# Mutating an antibody Fv against a DUF2922 protein

The target is a DUF2922 domain-containing protein from Bacillota.

Target sequence: MEKSKLEMEFKDETGKKFTISIDDPREDLTEVEVRAAMDEIVNRNIFFTATGEIVAAEGARFITTTIEELAI

Starting Fv, with the heavy and light chains each numbered sequentially: VH: QVQLVQSGAEVKKPGASVKVSCKASGYTFTNSYIHWVRQAPGQGLEWVGWINPYDGKTFYAQKFRGRVTMTRDTSISTAYMELSRLRSDDTAVYYCARRPFTDNSSSIALDPWGRGTLVTVSS VL: QAVLTQPPSVSGAPGQRVTISCTGSSSNIGFQLHVHWYQQLPGTAPKLLIYENNKRPSGVPDRFSGSKSGTSASLAITGLQAEDEADYYCQSTYLPPLNQVFGGGTQLTVL

Modelled complex:
């Protein structure tokens, strides 16, 4: 079984990390689309942590988990 | 308990403006975005926009840009939505709803909602 | 503009399981954030039922559940009861721009 996840990392105004995780993202998502989304998230200032507003996009990654069950 | 109390029903003529209020209680008003959502009779929910009560920044759905203005008065914990140049198809119930403050939340869910303000536009 | 498509109506008998689909269009370049669900009883404001795809707020019975696969989401209601008769809306956020989009709504009838 294969599961996919997109993680987008940000920092708030105090330097604290904030991560948005999207389960089972579109298979055809591009780096350009992800960057544009992260820029919009920072620009619109709608997400925040206990210590402040999100001020910077730090990085992103696709994570794919493959589960292969053993016949035992 | 978190509550959003909206102003009463309004009847307007085409071309007029309406300003609906939404008074918040039970939480720190400036810590949560207020969204406005409308529902025409017998129709579904339609997002109008949001306001950040902390700094007054707004974002409007394209359909309403140029006709809607969202404001707030932090001294009385109240958000406002004003819609101008009203048409008959603006007849709807207008809801305010809060985006809950949750530490490290990546969600833009709406909870709670006000009871709604019916705006009727008729000749 | 992104669109979330729901069936206009579904029905079930008391005690049955029903599902309500919420299908995102593939027409925008951005991507969909989490899916949320609202229940609207007749004459009342919407109430948050499911958030972040599959999480229940306090006070929502566990017979309501949500799931998401790709740009499609589903609300399942098991042990259907008469008081579940309501309109149900999915909602998500699309980027860019940061728009909130509601599905067209599904009227659930309990037979």
């Amino acid at each position: 079984m294969e599961k996919s996840k997109l993680e987008m990392e940000f920092k708030d105004e105090t330097g604290k990390k904030f991560t948005i995780s999207i389960d089972d993202p579109r298979e055809d998502l591009t780096e350009v689309e992800v960057r544009a989304a992260m820029d919009e998230i920072v620009n619109r200032n709608i997400f925040f942590t206990a210590t402040g507003e999100i001020v910077a996009a730090e990085g992103a990654r696709f994570i794919t988990t493959t589960i292969e069950e053993l016949a035992i | 308990q978190v509550q959003l109390v909206q102003s009463g029903a309004e009847v307007k003529k085409p071309g007029a403006s309406v300003k609906v209020s939404c008074k918040a209680s039970g939480y720190t008003f400036t810590n949560s975005y207020i969204h406005w959502v409308r529902q025409a009779p017998g129709q579904g929910l339609e997002w109008v926009g949001w306001i950040n009560p902390y700094d007054g920044k707004t974002f409007y759905a394209q359909k309403f840009r140029g006709r809607v203005t969202m404001t707030r008065d932090t001294s009385i914990s109240t958000a406002y939505m004003e819609l101008s140049r009203l048409r008959s198809d603006d007849t709807a119930v207008y809801y305010c709803a809060r985006r809950p403050f949750t530490d490290n939340s990546s969600s833009i869910a709406l909870d709670p909602w006000g009871r709604g303000t019916l705006v009727t536009v008729s000749s | 503009q992104a669109v979330l498509t729901q069936p206009p109506s579904v029905s079930g008998a008391p005690g049955q399981r029903v599902t309500i689909s919420c299908t995102g269009s593939s027409s925008n370049i951005g991507f969909q954030l989490h899916v949320h669900w609202y229940q609207q009883l007749p004459g009342t404001a919407p109430k948050l039922l499911i958030y972040e795809n599959n999480k229940r707020p306090s006070g929502v019975p566990d017979r309501f559940s949500g799931s998401k696969s790709g740009t499609s989401a589903s609300l399942a209601i098991t042990g259907l009861q008469a008081e579940d008769e309501a309109d149900y809306y999915c909602q998500s956020t699309y980027l860019p721009p940061l728009n909130q989009v509601f599905g067209g709504g599904t009227q659930l009838t309990v037979l």

All structures and binding changes described here are computational predictions, and none has been checked by experiment.

Mutant 1. Q: What happens with S to G at heavy position 105 and L to M at light position 98? Heavy S105 grazes target F18, F47 and F48, while light L98 rests against target R44 and I46 and hydrogen-bonds through its backbone to target E40. A: The mutant is predicted to bind worse, so the start remains the parent sequence. Its pose is too uncertain to read new contacts. Glycine may loosen the heavy loop, or flexible methionine may fit less snugly than leucine.

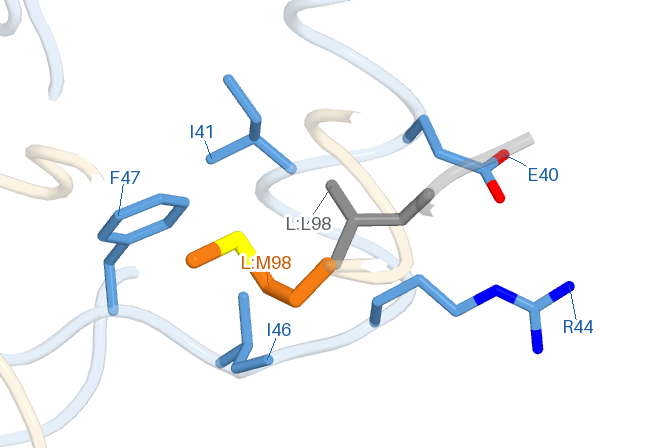
L to M at light position 98, overlaid on the parent pose, with the old side chain gray, the new one orange and target E40, R44, I46 and their neighbours blue. Each close-up shows one of several predicted models, with close polar atoms joined by dashes; only those that persist from model to model count as bonds in the text.

Mutant 2. Q: How does the Fv fare with D to L at heavy position 103 and I to R at heavy position 108? The aspartate brushes target A50, and the isoleucine lies against target I46 and F47. A: Predicted affinity decreases sharply, and neither mutation is kept. No reliable pose emerges. Placing a charge against a hydrophobic patch is a plausible cause, though losing the aspartate may also matter.

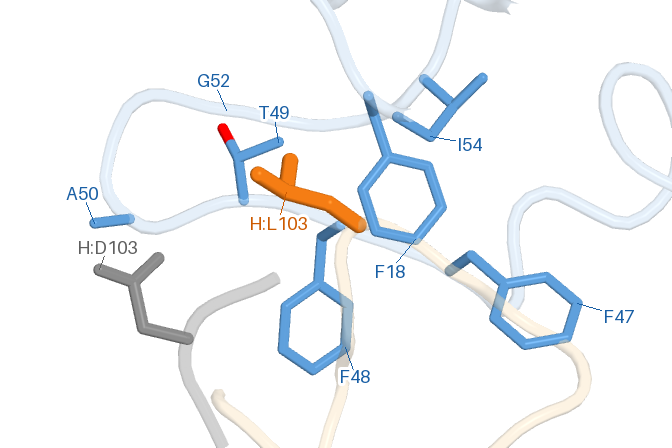
D to L at heavy position 103, overlaid on the parent pose, near target F18, F47, F48 and A50.

Mutant 3. Q: What about N to D at heavy position 52 with N to M at heavy position 104? Heavy N52 has no lasting contact with the target, whereas heavy N104 leans on target F18. A: This pair is predicted to bind much worse and is dropped. Without a dependable pose, contacts cannot explain the loss. A new charge in CDR-H2 or the loss of a polar group in CDR-H3 might disturb either loop.

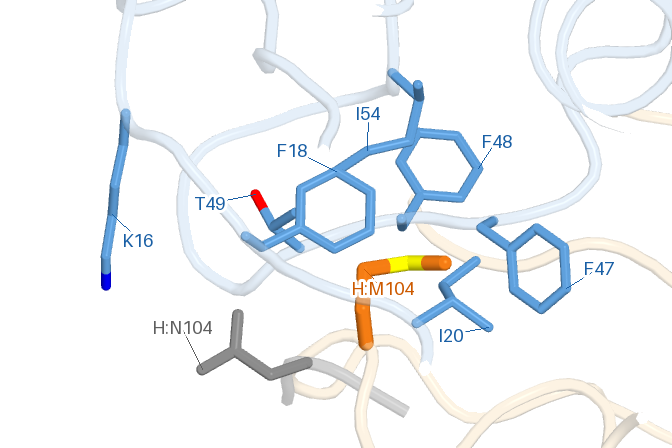
N to M at heavy position 104, with target K16, F18, I20 and F47.

Mutant 4. Q: Light G30 hydrogen-bonds through its backbone to target R26. What does G to N at light position 30 do? A: Predicted affinity decreases, so glycine stays. The new contacts are uncertain, but this turn of CDR-L1 may need backbone angles or tight spacing that suit a residue with no side chain.

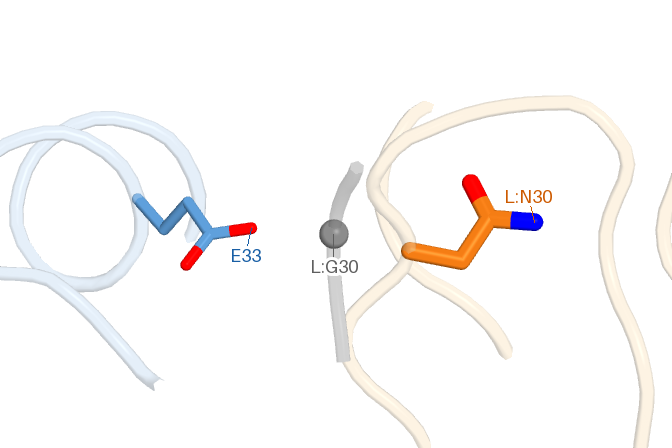
G to N at light position 30, beside target E33.

Mutant 5. Q: What follows from N to Y at heavy position 104 and L to I at light position 33? The asparagine contacts target F18, and the leucine sits against target I22 and F47. A: The mutant is predicted to bind worse and is set aside. It cannot be placed reliably on the target. Tyrosine may be too bulky, or isoleucine, which branches closer to the backbone, may fill leucine's space poorly.

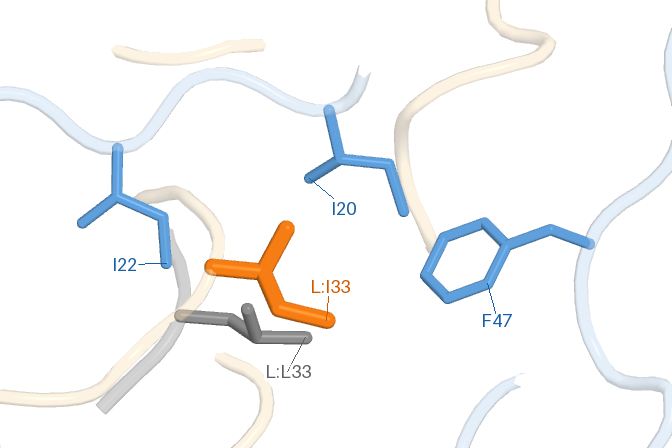
L to I at light position 33, with target I20, I22 and F47.

Mutant 6. Q: Heavy R99, at the base of CDR-H3, hydrogen-bonds to the backbone of target I46. What is the effect of R to G at heavy position 99? A: Predicted affinity falls steeply, and arginine is retained. The pose is unresolved, but glycine has no side chain to make that bond. Removing so large a residue probably also leaves the loop less well supported.

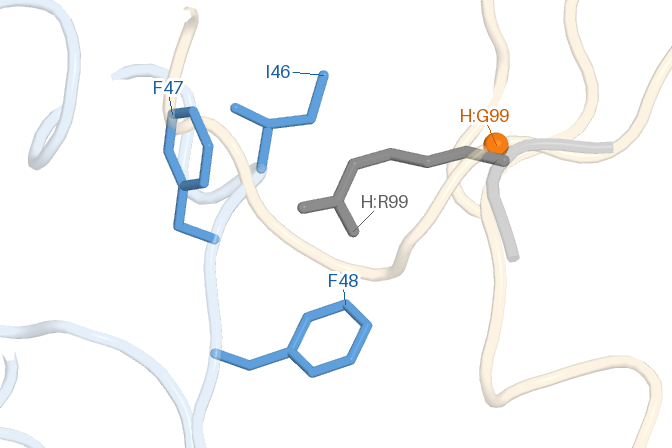
R to G at heavy position 99, overlaid on the parent pose, with target I46, F47 and F48.

Mutant 7. Q: The ring of heavy F59, in CDR-H2, lies against target R44. How does S in its place, F to S at heavy position 59, compare? A: It is predicted to bind worse, leaving the parent sequence unchanged. No trustworthy pose shows why. Small, polar serine may give up the ring's contact while offering nothing, such as backbone rigidity, in return.

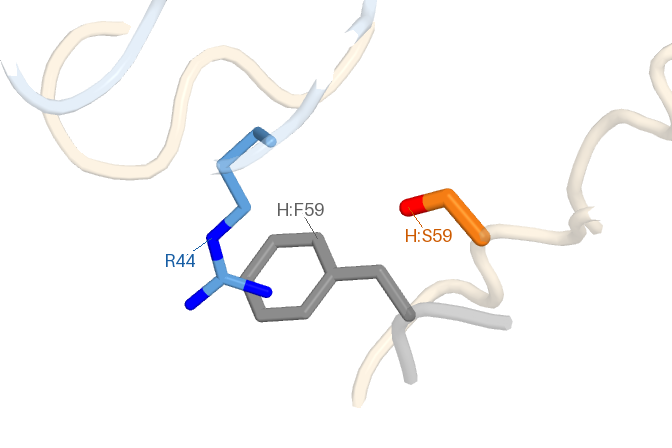
F to S at heavy position 59, beside target R44.

Mutant 8. Q: Light I29, in CDR-L1, makes a backbone hydrogen bond to target R26. What comes of I to T at light position 29? A: Predicted affinity increases, and this mutant becomes the parent sequence. Threonine makes no persistent target contact. Elsewhere, heavy K57 gains a hydrogen bond to target N45, and heavy I108 loses contact with target I46. The benefit seems indirect, perhaps a change in how the Fv sits.

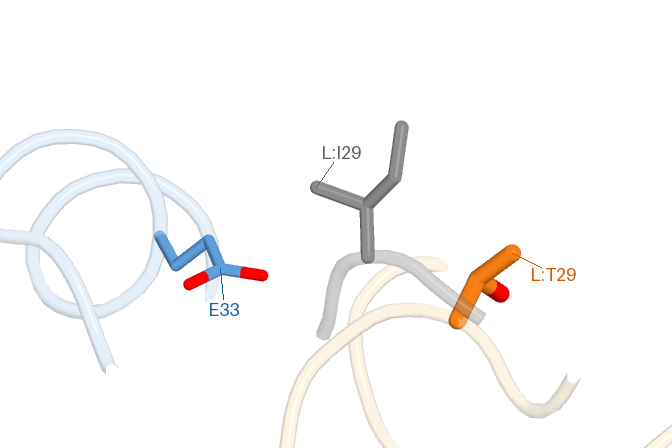
I to T at light position 29, with target E33.

Mutant 9. Q: What happens with F to P at heavy position 59 and T to L at light position 93? The phenylalanine rests on target R44, and the threonine, in CDR-L3, has no consistent target contact. A: The pair is predicted to bind better, and both mutations are carried forward. Proline only grazes target R44, and leucine just reaches target I46. Heavy Y33 trades packing against target F48 for a hydrogen bond to its backbone. Proline may stiffen CDR-H2 as serine could not, or leucine may add enough hydrophobic bulk to outweigh the lost ring.

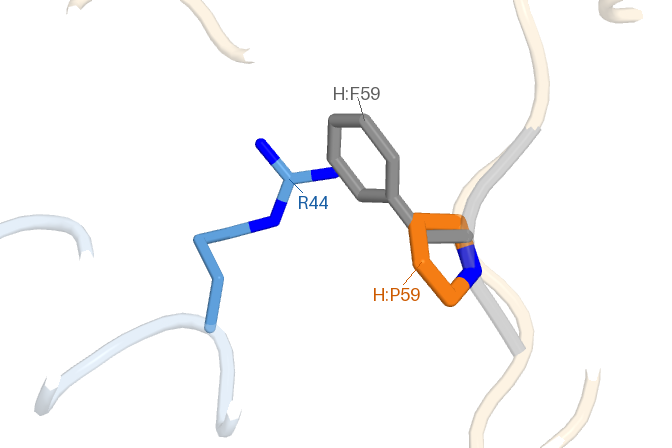
F to P at heavy position 59, next to target R44.

Mutant 10. Q: How do K to L at heavy position 57 and D to W at heavy position 103 perform? The lysine hydrogen-bonds to target N45. In the current parent sequence, the aspartate forms a salt bridge with target K16 and a hydrogen bond to the backbone of target A50. A: Predicted affinity decreases, so both are discarded. Leucine still touches target N45 and tryptophan touches target A50, but the polar bonds are gone. Packing alone probably does not repay their loss.

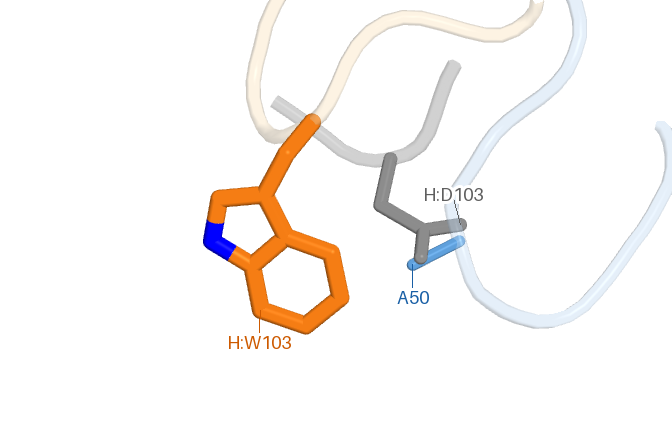
D to W at heavy position 103 near target A50, with the parent binder overlaid on the mutant's pose.

Mutant 11. Q: What about S to K at heavy position 105 with I to F at heavy position 108? The serine skims target F18, and the isoleucine meets target F47. A: This mutant is predicted to bind worse, and the parent sequence stands. The new residues keep those contacts, yet heavy K57 loses its bond to target N45, and heavy D103 loses its bonds to target K16 and A50. Larger side chains may nudge CDR-H3 and its neighbours out of position.

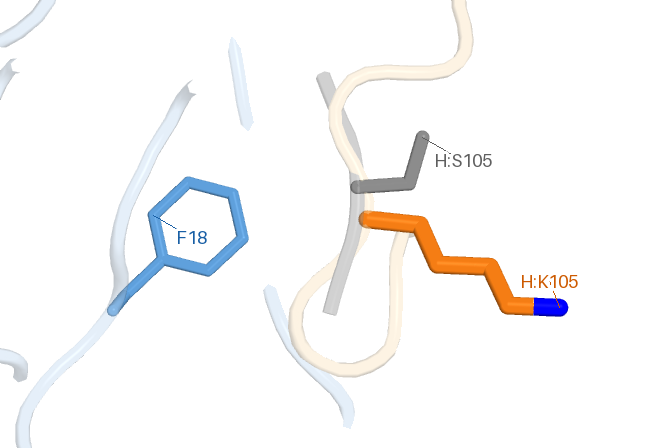
S to K at heavy position 105, beside target F18.

Mutant 12. Q: Light F31 nestles among target L6, M8, L29 and A37. What does F to Y at light position 31 do? A: Predicted affinity decreases greatly, so phenylalanine stays. Tyrosine touches target L6, I22 and L29 but no longer M8 or A37. Light K68 and S69 also lose their hydrogen bonds to the target's D23–D24 stretch. This hydrophobic pocket probably accommodates the hydroxyl poorly, shifting the ring and the nearby framework with it.

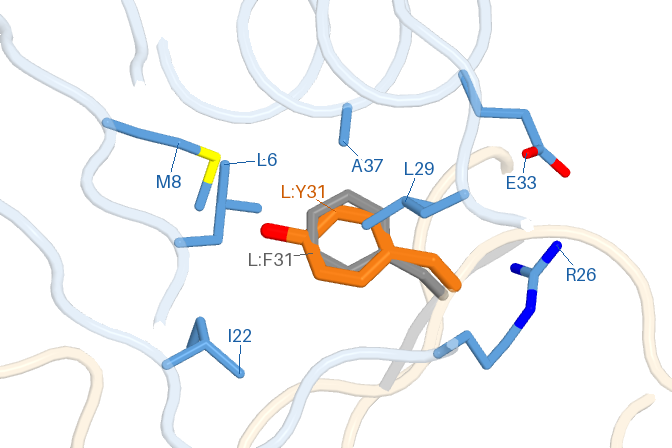
F to Y at light position 31, among target L6, M8, I22, L29 and A37.

Mutant 13. Q: What results from L to N at light position 93 and L to V at light position 95? Light L93 brushes target I46, while light L95 contacts target A37, E40, I41 and I46. A: The mutant is predicted to bind far worse and is not kept. Asparagine has no stable contact, and valine reaches only target A37 and E40. Light P96 gains contact with target E40, but light L33 loses target F47 and light K68 loses its bond to target D24. Reduced hydrophobic reach around target I41 and I46 is a likely cause, and either mutation could contribute.

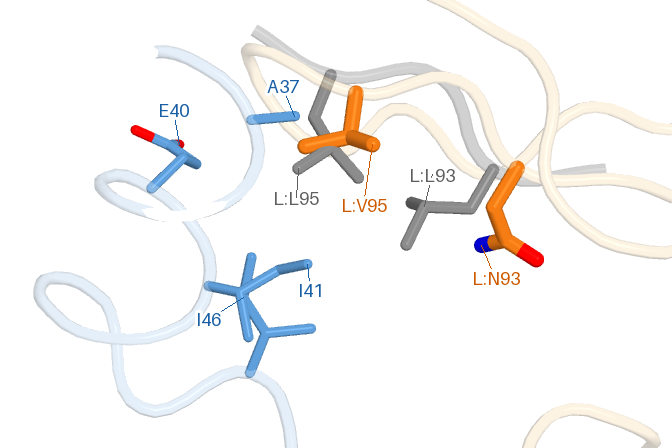
L to V at light position 95 and L to N at light position 93, with target A37, E40, I41 and I46.

Mutant 14. Q: How does the Fv respond to S to G at heavy position 107 and P to N at light position 96? The serine lightly touches target F47, and the proline sits on A36 and A37 in the target's helix. A: Predicted affinity increases, and both mutations join the parent sequence. Glycine makes no lasting contact. Asparagine stays against target A36, hydrogen-bonds to its backbone and uses its own backbone to bond with target E40. Light F31 gains target V34, although light G30 and L98 lose their backbone bonds to target R26 and E40, respectively. The new bonds to the helix may explain the gain, but glycine's flexibility could also help.

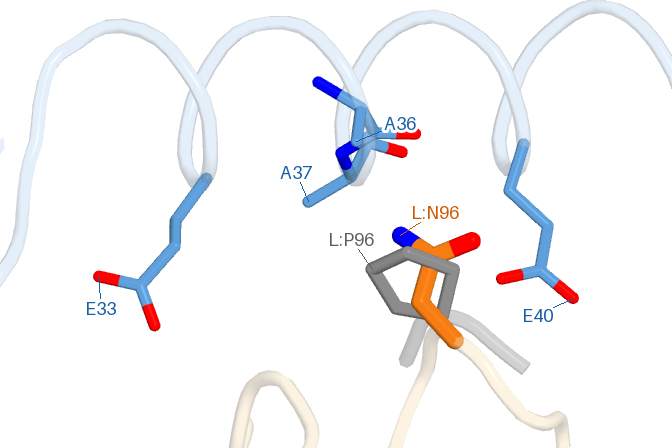
P to N at light position 96, with target E33, A36, A37 and E40.

Mutant 15. Q: Light N96 now hydrogen-bonds with target A36 and E40. What is the effect of N to Y at light position 96? A: Tyrosine is predicted to bind worse, so asparagine remains. The ring lies on target A36 and A37 and the backbone bond to target E40 survives, but the side chain now bonds to the backbone of target E33 instead of A36. Heavy R65 also comes near target R44, another positive charge. The shorter amide probably fits this helix surface better.

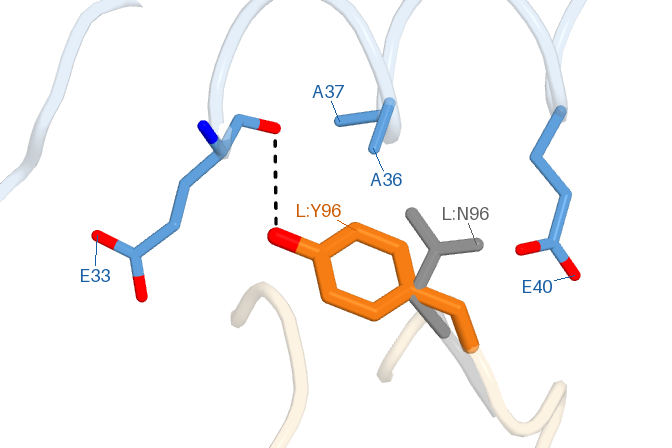
N to Y at light position 96, alongside target E33, A36, A37 and E40.

Mutant 16. Q: What happens with Y to F at heavy position 33 and Y to R at heavy position 54? Heavy Y33 hydrogen-bonds to the target backbone from N45 to F48 and touches target F47, while heavy Y54 rests on target F48. A: Predicted affinity is essentially unchanged, and the parent sequence is retained. Phenylalanine loses the hydrogen bonds but lies against target F47 and F48. Arginine keeps the contact with target F48, and heavy T102 gains one with target F18. Added packing may offset the lost bonds, or the two mutations may cancel out.

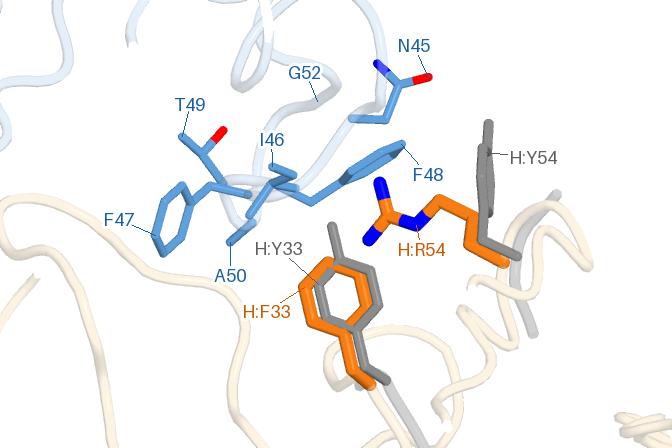
Y to F at heavy position 33 and Y to R at heavy position 54, with target N45 through A50.

The best design overall is mutant 14, which is predicted to bind far better than the start. Its heavy chain carries F to P at position 59 and S to G at position 107. Its light chain carries I to T at position 29, T to L at position 93 and P to N at position 96.

Final sequence: VH: QVQLVQSGAEVKKPGASVKVSCKASGYTFTNSYIHWVRQAPGQGLEWVGWINPYDGKTPYAQKFRGRVTMTRDTSISTAYMELSRLRSDDTAVYYCARRPFTDNSSGIALDPWGRGTLVTVSS VL: QAVLTQPPSVSGAPGQRVTISCTGSSSNTGFQLHVHWYQQLPGTAPKLLIYENNKRPSGVPDRFSGSKSGTSASLAITGLQAEDEADYYCQSLYLNPLNQVFGGGTQLTVL

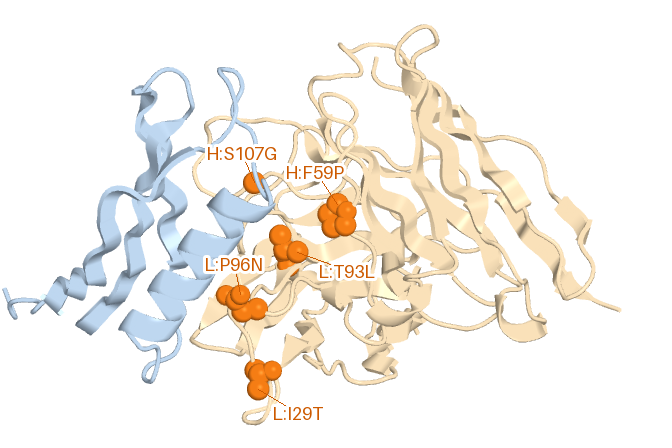
The final complex, with the target pale blue, the binder pale orange and side chains that differ from the start as orange spheres.

For this target, the predictions favor closely fitted hydrophobic side chains on the light chain. The clearest case is light F31, in the pocket around target L6, M8, I22 and L29. Leucines at light positions 33, 93, 95 and 98 line the surface around target I22, I41, I46 and F47, though each was changed only in a pair. The light chain also does best with threonine at 29, glycine at 30 and a compact hydrogen-bonding asparagine at 96.

On the heavy chain, the predictions favor polar anchors: R99 for the backbone of target I46 and, on evidence from paired mutations, K57 for target N45 and D103 for target K16. Aromatic rings at heavy positions 33 and 101 cover target F47 and F48. The changes to avoid are a hydroxyl on light F31, shorter or more polar replacements for light L93 and L95, loss of the heavy R99 side chain, and extra bulk or positive charge along heavy positions 103 to 108.